User: A methionine on one of the target's strands sits among hydrophobic binder side chains. What surrounds it? The target is a bacterial BON domain-containing protein, and the binder is an 81-residue minibinder.

Target: MSDEVCRYELNRKVRNILVSHNADMTKISYTSSNRTVCIYGSLWNNNNTDFNMSTVKALVSDLMNIPRVNSIQFDLDNWVIVADPGELVVMKGKESEMLPWGKDKNDPFL

Starting binder: DLARIERAIRDLERGESILLEWIADARARIAARLASANFSARKYRKDQDDLEENQDMLEHVRAVLRRKRRERVREIRRQNQ

Here is the predicted structure of the unmutated complex.
Amino acid sequence: MSDEVCRYELNRKVRNILVSHNADMTKISYTSSNRTVCIYGSLWNNNNTDFNMSTVKALVSDLMNIPRVNSIQFDLDNWVIVADPGELVVMKGKESEMLPWGKDKNDPFL
Amino acid sequence: DLARIERAIRDLERGESILLEWIADARARIAARLASANFSARKYRKDQDDLEENQDMLEHVRAVLRRKRRERVREIRRQNQ
Repeated sequence: MSDEVCRYELNRKVRNILVSHNADMTKISYTSSNRTVCIYGSLWNNNNTDFNMSTVKALVSDLMNIPRVNSIQFDLDNWVIVADPGELVVMKGKESEMLPWGKDKNDPFL
Repeated sequence: DLARIERAIRDLERGESILLEWIADARARIAARLASANFSARKYRKDQDDLEENQDMLEHVRAVLRRKRRERVREIRRQNQ
């Protein structure tokens, strides 16, 4: 099986998990390489509210259960997540609260 | 594989720094609440609960960080053989 086909299937599984947990797909991105999944951007639900801790833990657990994934790296604006087999850290970041109307753009890139 | 371990350590150190700041902030809020003329036991208890939750998370982060640092040492030794 070519690496390109496996990478496509991995990215599809990541997308399906994010969608199934109602993540705002316009604010989050992902890539995969060498059995590592990188997820970056911001993790918000589709109604522009923050996720609760239990939902984020469930989302992370589903990602960790993807076959052939050794590592998931998160680089999120509003969450700090480290997920490895047998080890899980999930905590809110400093930018975890948004104003109700999306006046949340304290863009870290200026 | 060493790059993966080091990235996890860097992320955990960022998380530790955030938690230390939040704990300091929570302690300041509790002190201010105790000095306020409008003391609310409900809000004080909520701030104490937040402080305890962050302290528990800090201990967890530090435990994982210790394990990752040991894993880094083992990987460095493996690569040098």

Expert: All structures and binding outcomes here are computed, not measured. That methionine is the target's M91, and I18, L19 and W22 of the binder's first helix rest against it. Nearby, the binder's L12 lies on the target's V82 and V89, while V64, on the second helix, also meets V89. The binder's H60 hydrogen-bonds to the target backbone at L88. Salt bridges flank this patch: binder E21 pairs with target K94, binder R4 and K68 with D84, and binder R67 with E87.

User: What does the substitution V61->A do in the second helix?

Expert: It ranks worse than the start. The binder's V61 only grazes the target's V89, yet with alanine no reliable complex is predicted. Valine may support the packing around the interface more than that light contact suggests.

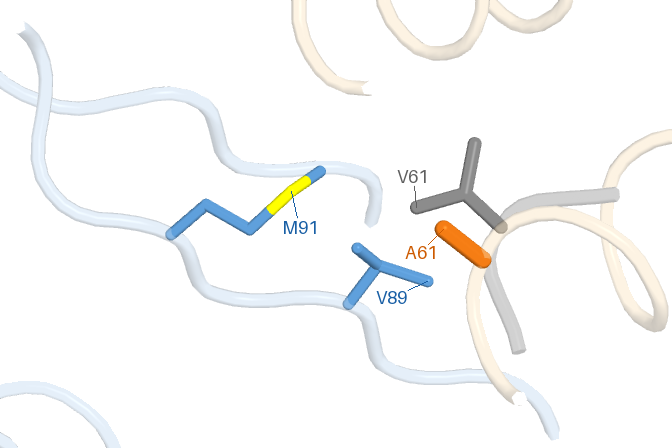
V61->A near the target's V89 and M91, with the old side chain gray, the new one orange and target residues blue. Dashes in these pictures mark polar contacts in a single prediction; the discussion ignores those that don't recur across predictions.

User: How about D11->N/I18->M, in the first helix?

Expert: The ranking is about the same. Binder D11 skims the target's F74, V80 and V82, whereas asparagine hydrogen-bonds to the F74 backbone. Methionine at 18 rests on V80 and G93 instead of M91 and K94. The binder's R14 gains a bond to the target's W79 backbone, and W22 loses its contact with K92. These changes may cancel, and the starting design stays.

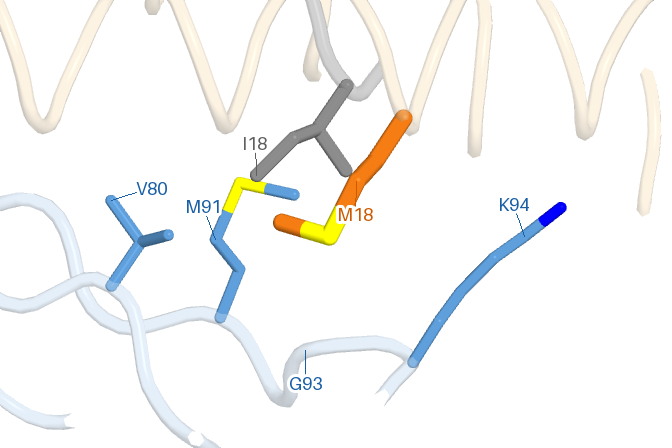
I18->M with the target's V80, M91, G93 and K94.

User: And E21->Q/K68->L?

Expert: This candidate is predicted to impair binding severely. Both substitutions remove a charge used in a salt bridge, E21's with the target's K94 and K68's with D84, and no dependable pose emerges. Lost charge pairing is a plausible cause, though the two effects cannot be separated.

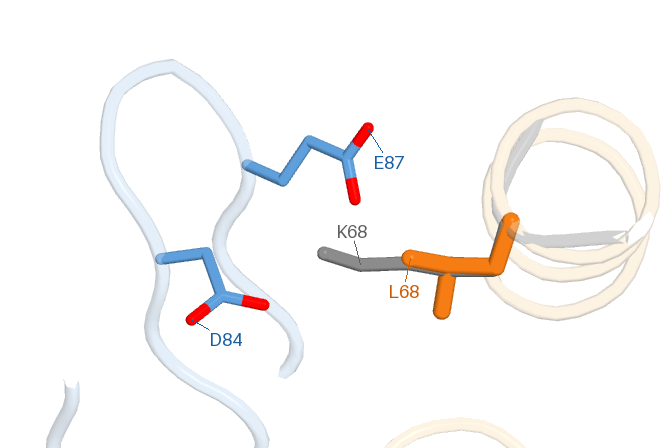
K68->L laid onto the earlier pose, beside the target's D84 and E87.

User: What happens with M57->W/H60->V, both on the second helix?

Expert: It ranks far worse. Binder M57 lightly touches the target's V90, and H60 bonds to the L88 backbone. Tryptophan may be too bulky, and valine's side chain cannot hydrogen-bond. Either could explain why the binder's placement becomes uncertain.

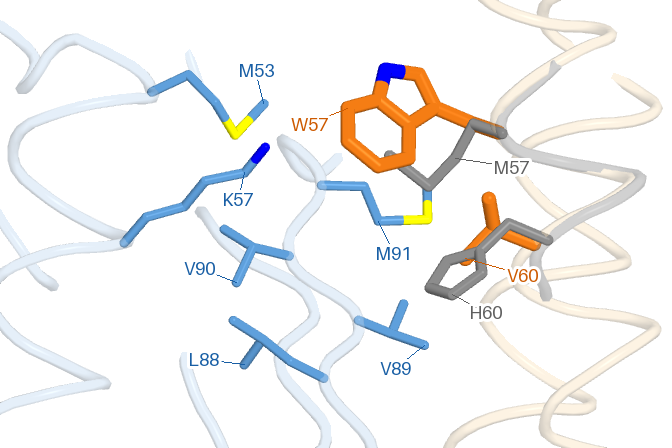
M57->W/H60->V laid onto the earlier pose, near the target's L88, V89, V90 and M91.

User: How does W22->K/H60->Q fare?

Expert: Predicted binding is essentially unchanged, so the start remains the best design so far. Tryptophan at 22 lies against the target's M91 and K92, while lysine instead rests on E97 and forms a salt bridge with it. Glutamine at 60 just brushes L88. The histidine's backbone bond therefore seems dispensable, at least alongside this new charge pair.

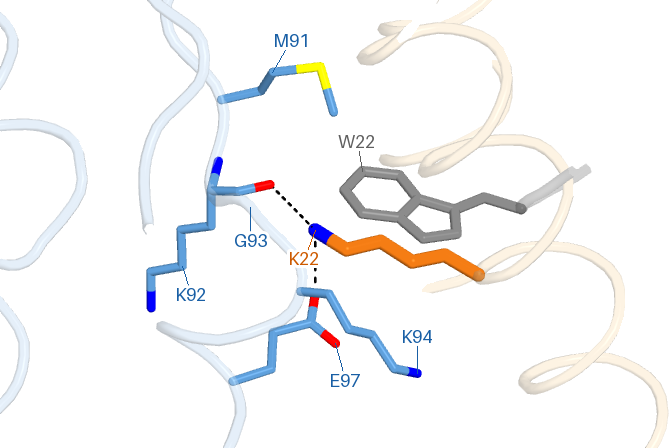
W22->K with the target's M91, K92, G93, K94 and E97.

User: What about V61->I/R67->A?

Expert: The pair ranks worse. Isoleucine adds bulk where V61 grazes the target's V89, and alanine removes R67's salt bridge to E87. The model cannot place this binder with confidence, and either substitution could be responsible.

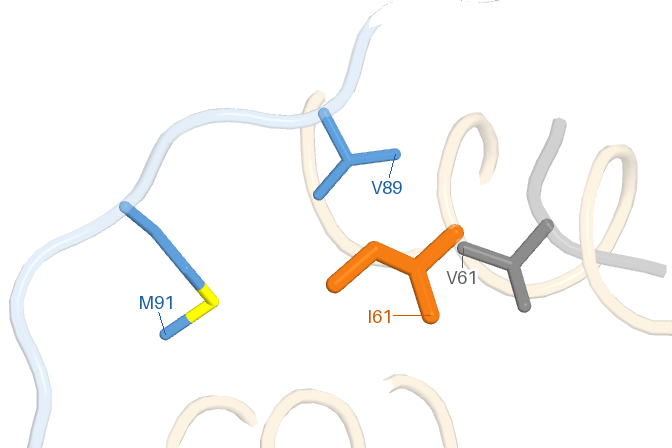
V61->I near the target's V89 and M91.

User: What does E21->K do by itself?

Expert: It is predicted to impair binding, and no convincing pose remains. The binder's glutamate pairs with the target's K94, so lysine would bring like charges together. Because this substitution comes alone, it is direct evidence that position 21 matters, probably through charge.

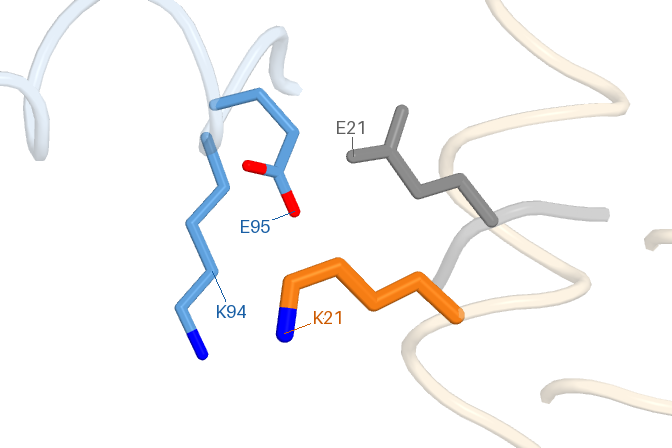
E21->K beside the target's K94 and E95.

User: And S17->D, in the first helix?

Expert: The candidate ranks level with the start and is not kept. Neither serine nor aspartate makes a lasting contact with the target, which may be why the added charge is tolerated.

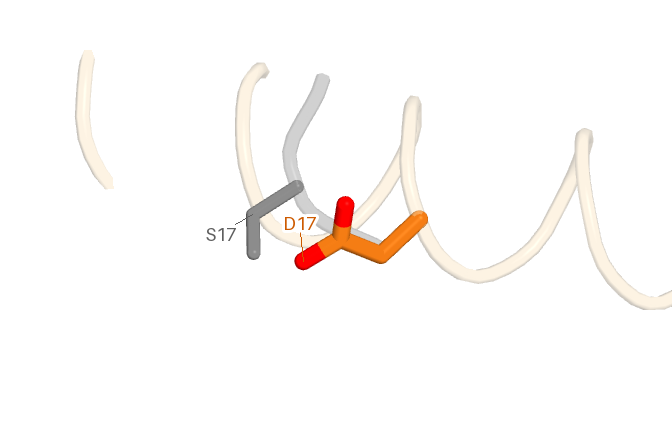
S17->D, with no target residue close enough to draw.

User: What comes of R7->S?

Expert: The ranking hardly moves. Binder R7 makes only glancing contact with the target's Q73, and the shorter serine has no steady partner. The arginine appears to add little in the starting design, which stays in place.

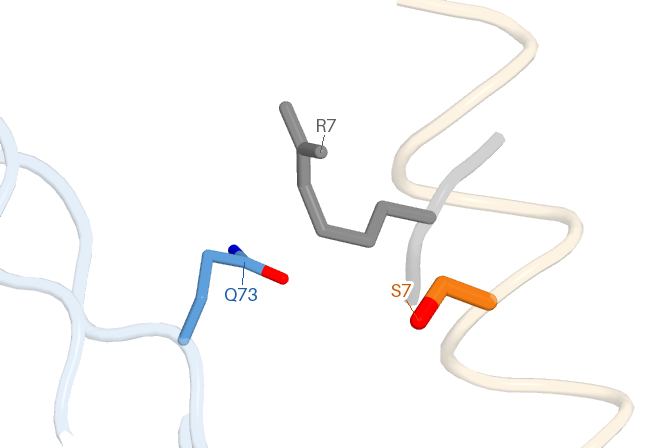
R7->S near the target's Q73.

User: How does M57->K do?

Expert: It ranks worse, with no trustworthy pose. Although the binder's M57 only skims the target's V90, lysine would put a charge beside a hydrophobic stretch of strand. A flexible, nonpolar side chain probably suits that spot better.

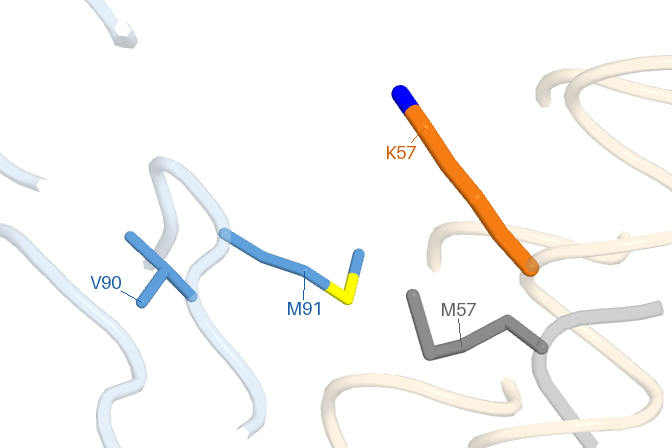
M57->K near the target's V90 and M91.

User: What about I18->T/V64->F, one in each helix?

Expert: Predicted binding falls sharply. Binder I18 rests on the target's M91 and K94, and V64 on V89. Threonine offers less nonpolar surface, while phenylalanine may crowd the strand. The complex is too uncertain to show which matters more.

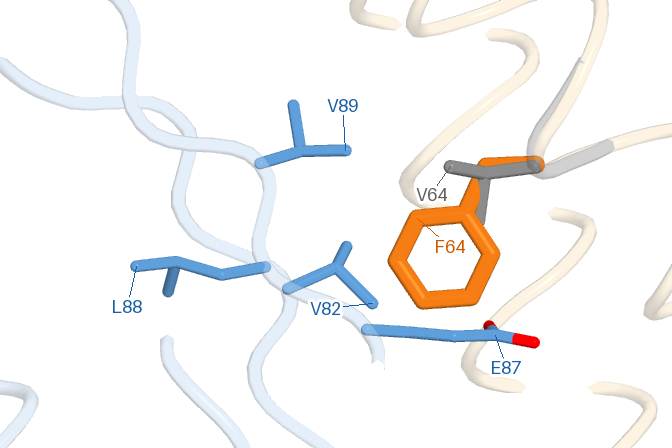
V64->F laid onto the earlier pose, among the target's V82, E87, L88 and V89.

User: And E21->D/K68->E?

Expert: This one ranks far worse, and the binder finds no settled position. Aspartate keeps the charge at 21 but may fall short of the target's K94. Glutamate at 68 replaces the lysine that pairs with D84, putting an acid near both D84 and E87. Repulsion is plausible, but neither substitution is isolated.

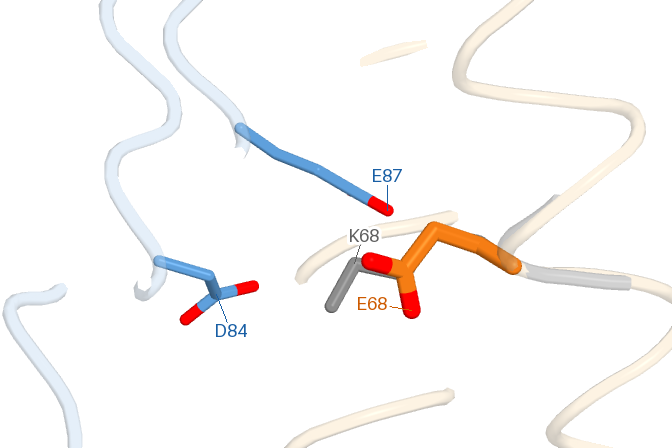
K68->E laid onto the earlier pose, beside the target's D84 and E87.

User: What do D11->T/D25->N do in the first helix?

Expert: Together they rank far better, and this candidate becomes the best design so far. Where D11 only skims the target's F74, V80 and V82, threonine sits against both valines. Its methyl group and lack of charge plausibly suit that nonpolar surface. Position 25 has no stable target contact before or after, but cannot be denied a share of the gain. The binder's R14 also bonds to the target's W79 backbone, as it does in D11->N/I18->M without any overall benefit.

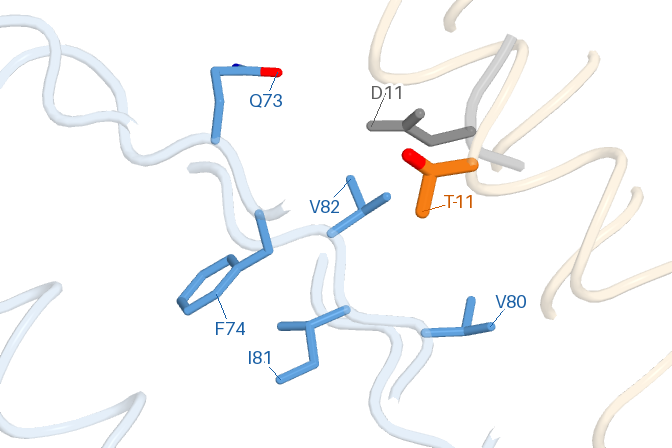
D11->T with the target's Q73, F74, V80, I81 and V82.

User: On that design, what is the effect of R4->Q/T11->Y?

Expert: The pair is predicted to impair binding greatly. In the best design so far, R4 lies against the target's Q73, and T11 against V80 and V82. No reliable pose survives the change. Tyrosine may be too large for the threonine's space, though losing the arginine could also contribute.

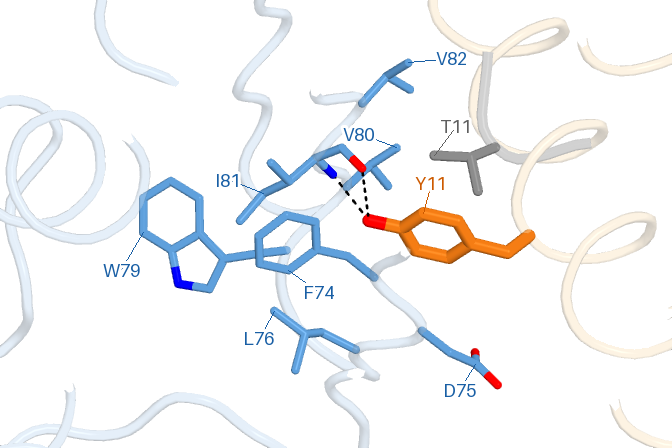
T11->Y among the target's F74, L76, W79, V80 and V82.

User: How about Y44->V, in the second helix?

Expert: It ranks better and is carried forward with T11 and N25. Neither tyrosine nor valine holds a contact with the target, so the effect seems indirect. Elsewhere, binder R7 gains a hydrogen bond to the target's Q73, and R29 settles against F109 and L110, while W22 loses its packing on M91. The helices may sit a little differently, but the contacts do not establish why.

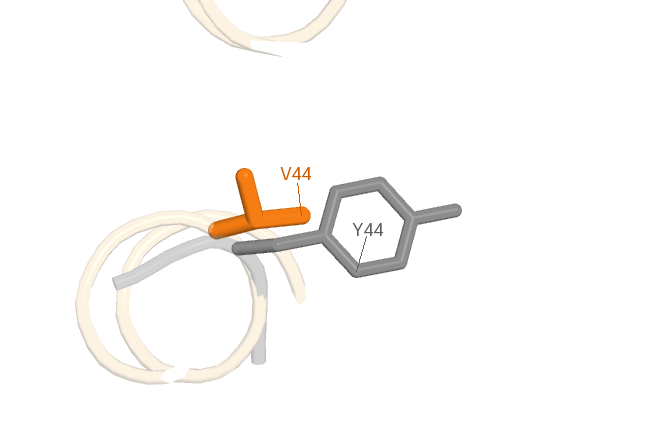
Y44->V with the old binder laid onto the new pose and no target residue close enough to draw.

User: What does L19->V do next?

Expert: It ranks far worse. Valine still touches the target's M91, as leucine does, and binder R7 gains a salt bridge to D75. However, R29 loses the target's F109 and L110, and A32 loses F109. The shorter, branched side chain may alter how the first helix sits, at a cost to contacts farther along it.

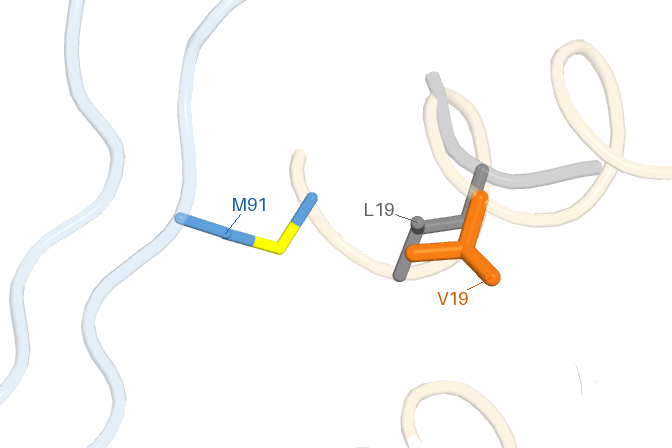
L19->V against the target's M91.

User: And A8->G?

Expert: Predicted binding stays about level, and alanine is retained. Both residues just brush the target's V82, so the methyl group seems to contribute little.

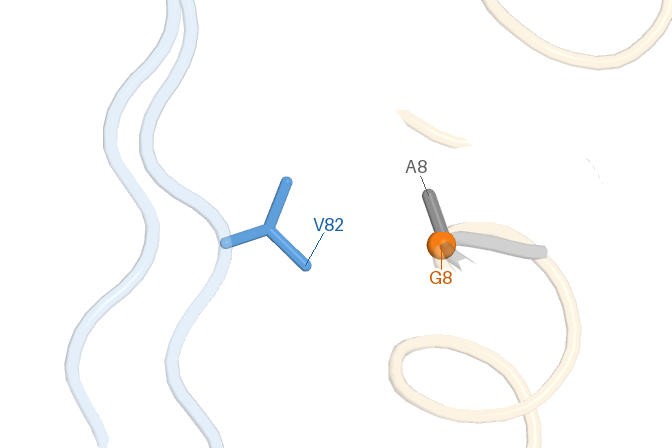
A8->G near the target's V82.

User: How does E21->R/V64->Q turn out?

Expert: The candidate ranks far worse, and its pose shifts. Arginine at 21 gives up the salt bridge with the target's K94 and merely grazes E95. Glutamine at 64 lies on E87, where valine lies on V89. Binder R14 gains a bond to the G93 backbone, but W22 loses K92, and A32 and R33 lose F109. Charge reversal fits the E21->K result, though a polar residue at 64 may hurt as well.

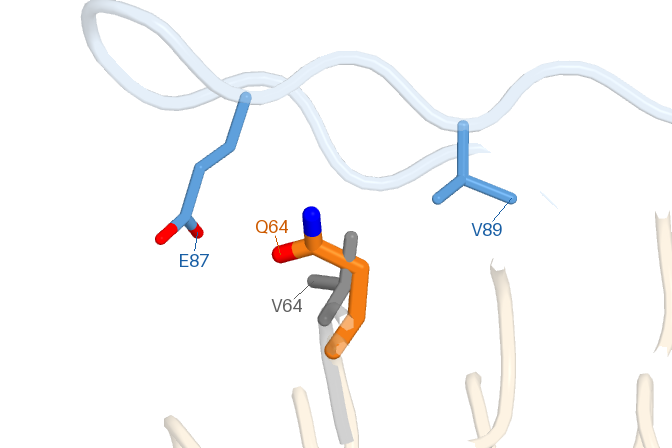
V64->Q with the target's E87 and V89.

User: What about R14->Q?

Expert: There is no appreciable change in rank, so arginine stays. It hydrogen-bonds to the target backbone at L76 and W79, whereas glutamine keeps no steady contact, and binder R4 also leaves Q73. Those bonds apparently add little, perhaps because water can satisfy the same groups.

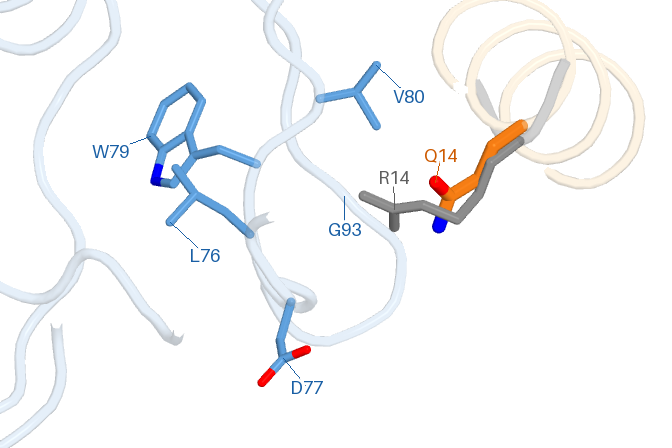
R14->Q near the target's L76, D77, W79, V80 and G93.

User: Which design comes out best, and what does this target want?

Expert: The best carries D11->T/D25->N/Y44->V and ranks far better than the start, with a confidently predicted interface.

Final binder: DLARIERAIRTLERGESILLEWIANARARIAARLASANFSARKVRKDQDDLEENQDMLEHVRAVLRRKRRERVREIRRQNQ

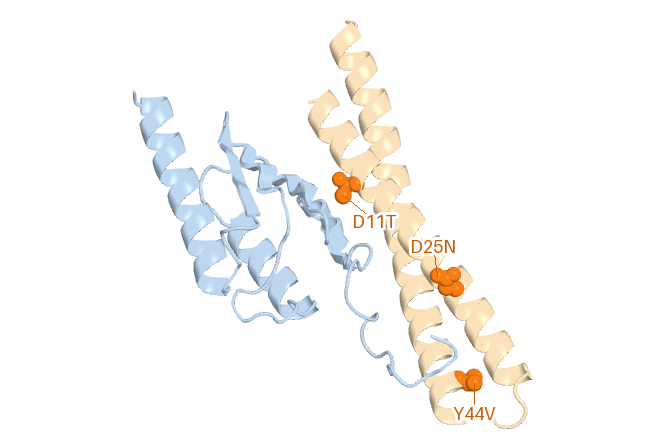
The whole final complex, with the target pale blue, the binder pale orange and side chains that differ from the start as orange spheres.

The predictions favor a nonpolar surface over the target's V82, V89 and M91, supplied by the binder's T11, L12, I18, L19, M57 and V64. Fit appears to matter: leucine does much better than valine at 19, valine better than alanine at 61, and methionine better than lysine at 57. Small, uncharged threonine looks suitable at 11, although it arrives together with N25. Aromatic replacements at 11, 57 and 64 look risky, but each is seen only in a pair.

Around that core, the predictions favor complementary charges: glutamate at binder position 21 for the target's K94, and basic residues at 67 and 68 for E87 and D84. The evidence is clearest at 21, since 67 and 68 never change alone. The final model also has binder R29, A32 and R33 on the target's F109, with R33 pairing with D107 and K43 with D104 and D107. None of those positions is varied directly. Valine is favored over tyrosine at 44, while 7, 8, 14 and 17 each tolerate the substitution tried.

The main things the predictions argue against are a positive charge facing the target's K94, an acid facing D84 and E87, and shrinking or charging the side chains beside V89 and M91.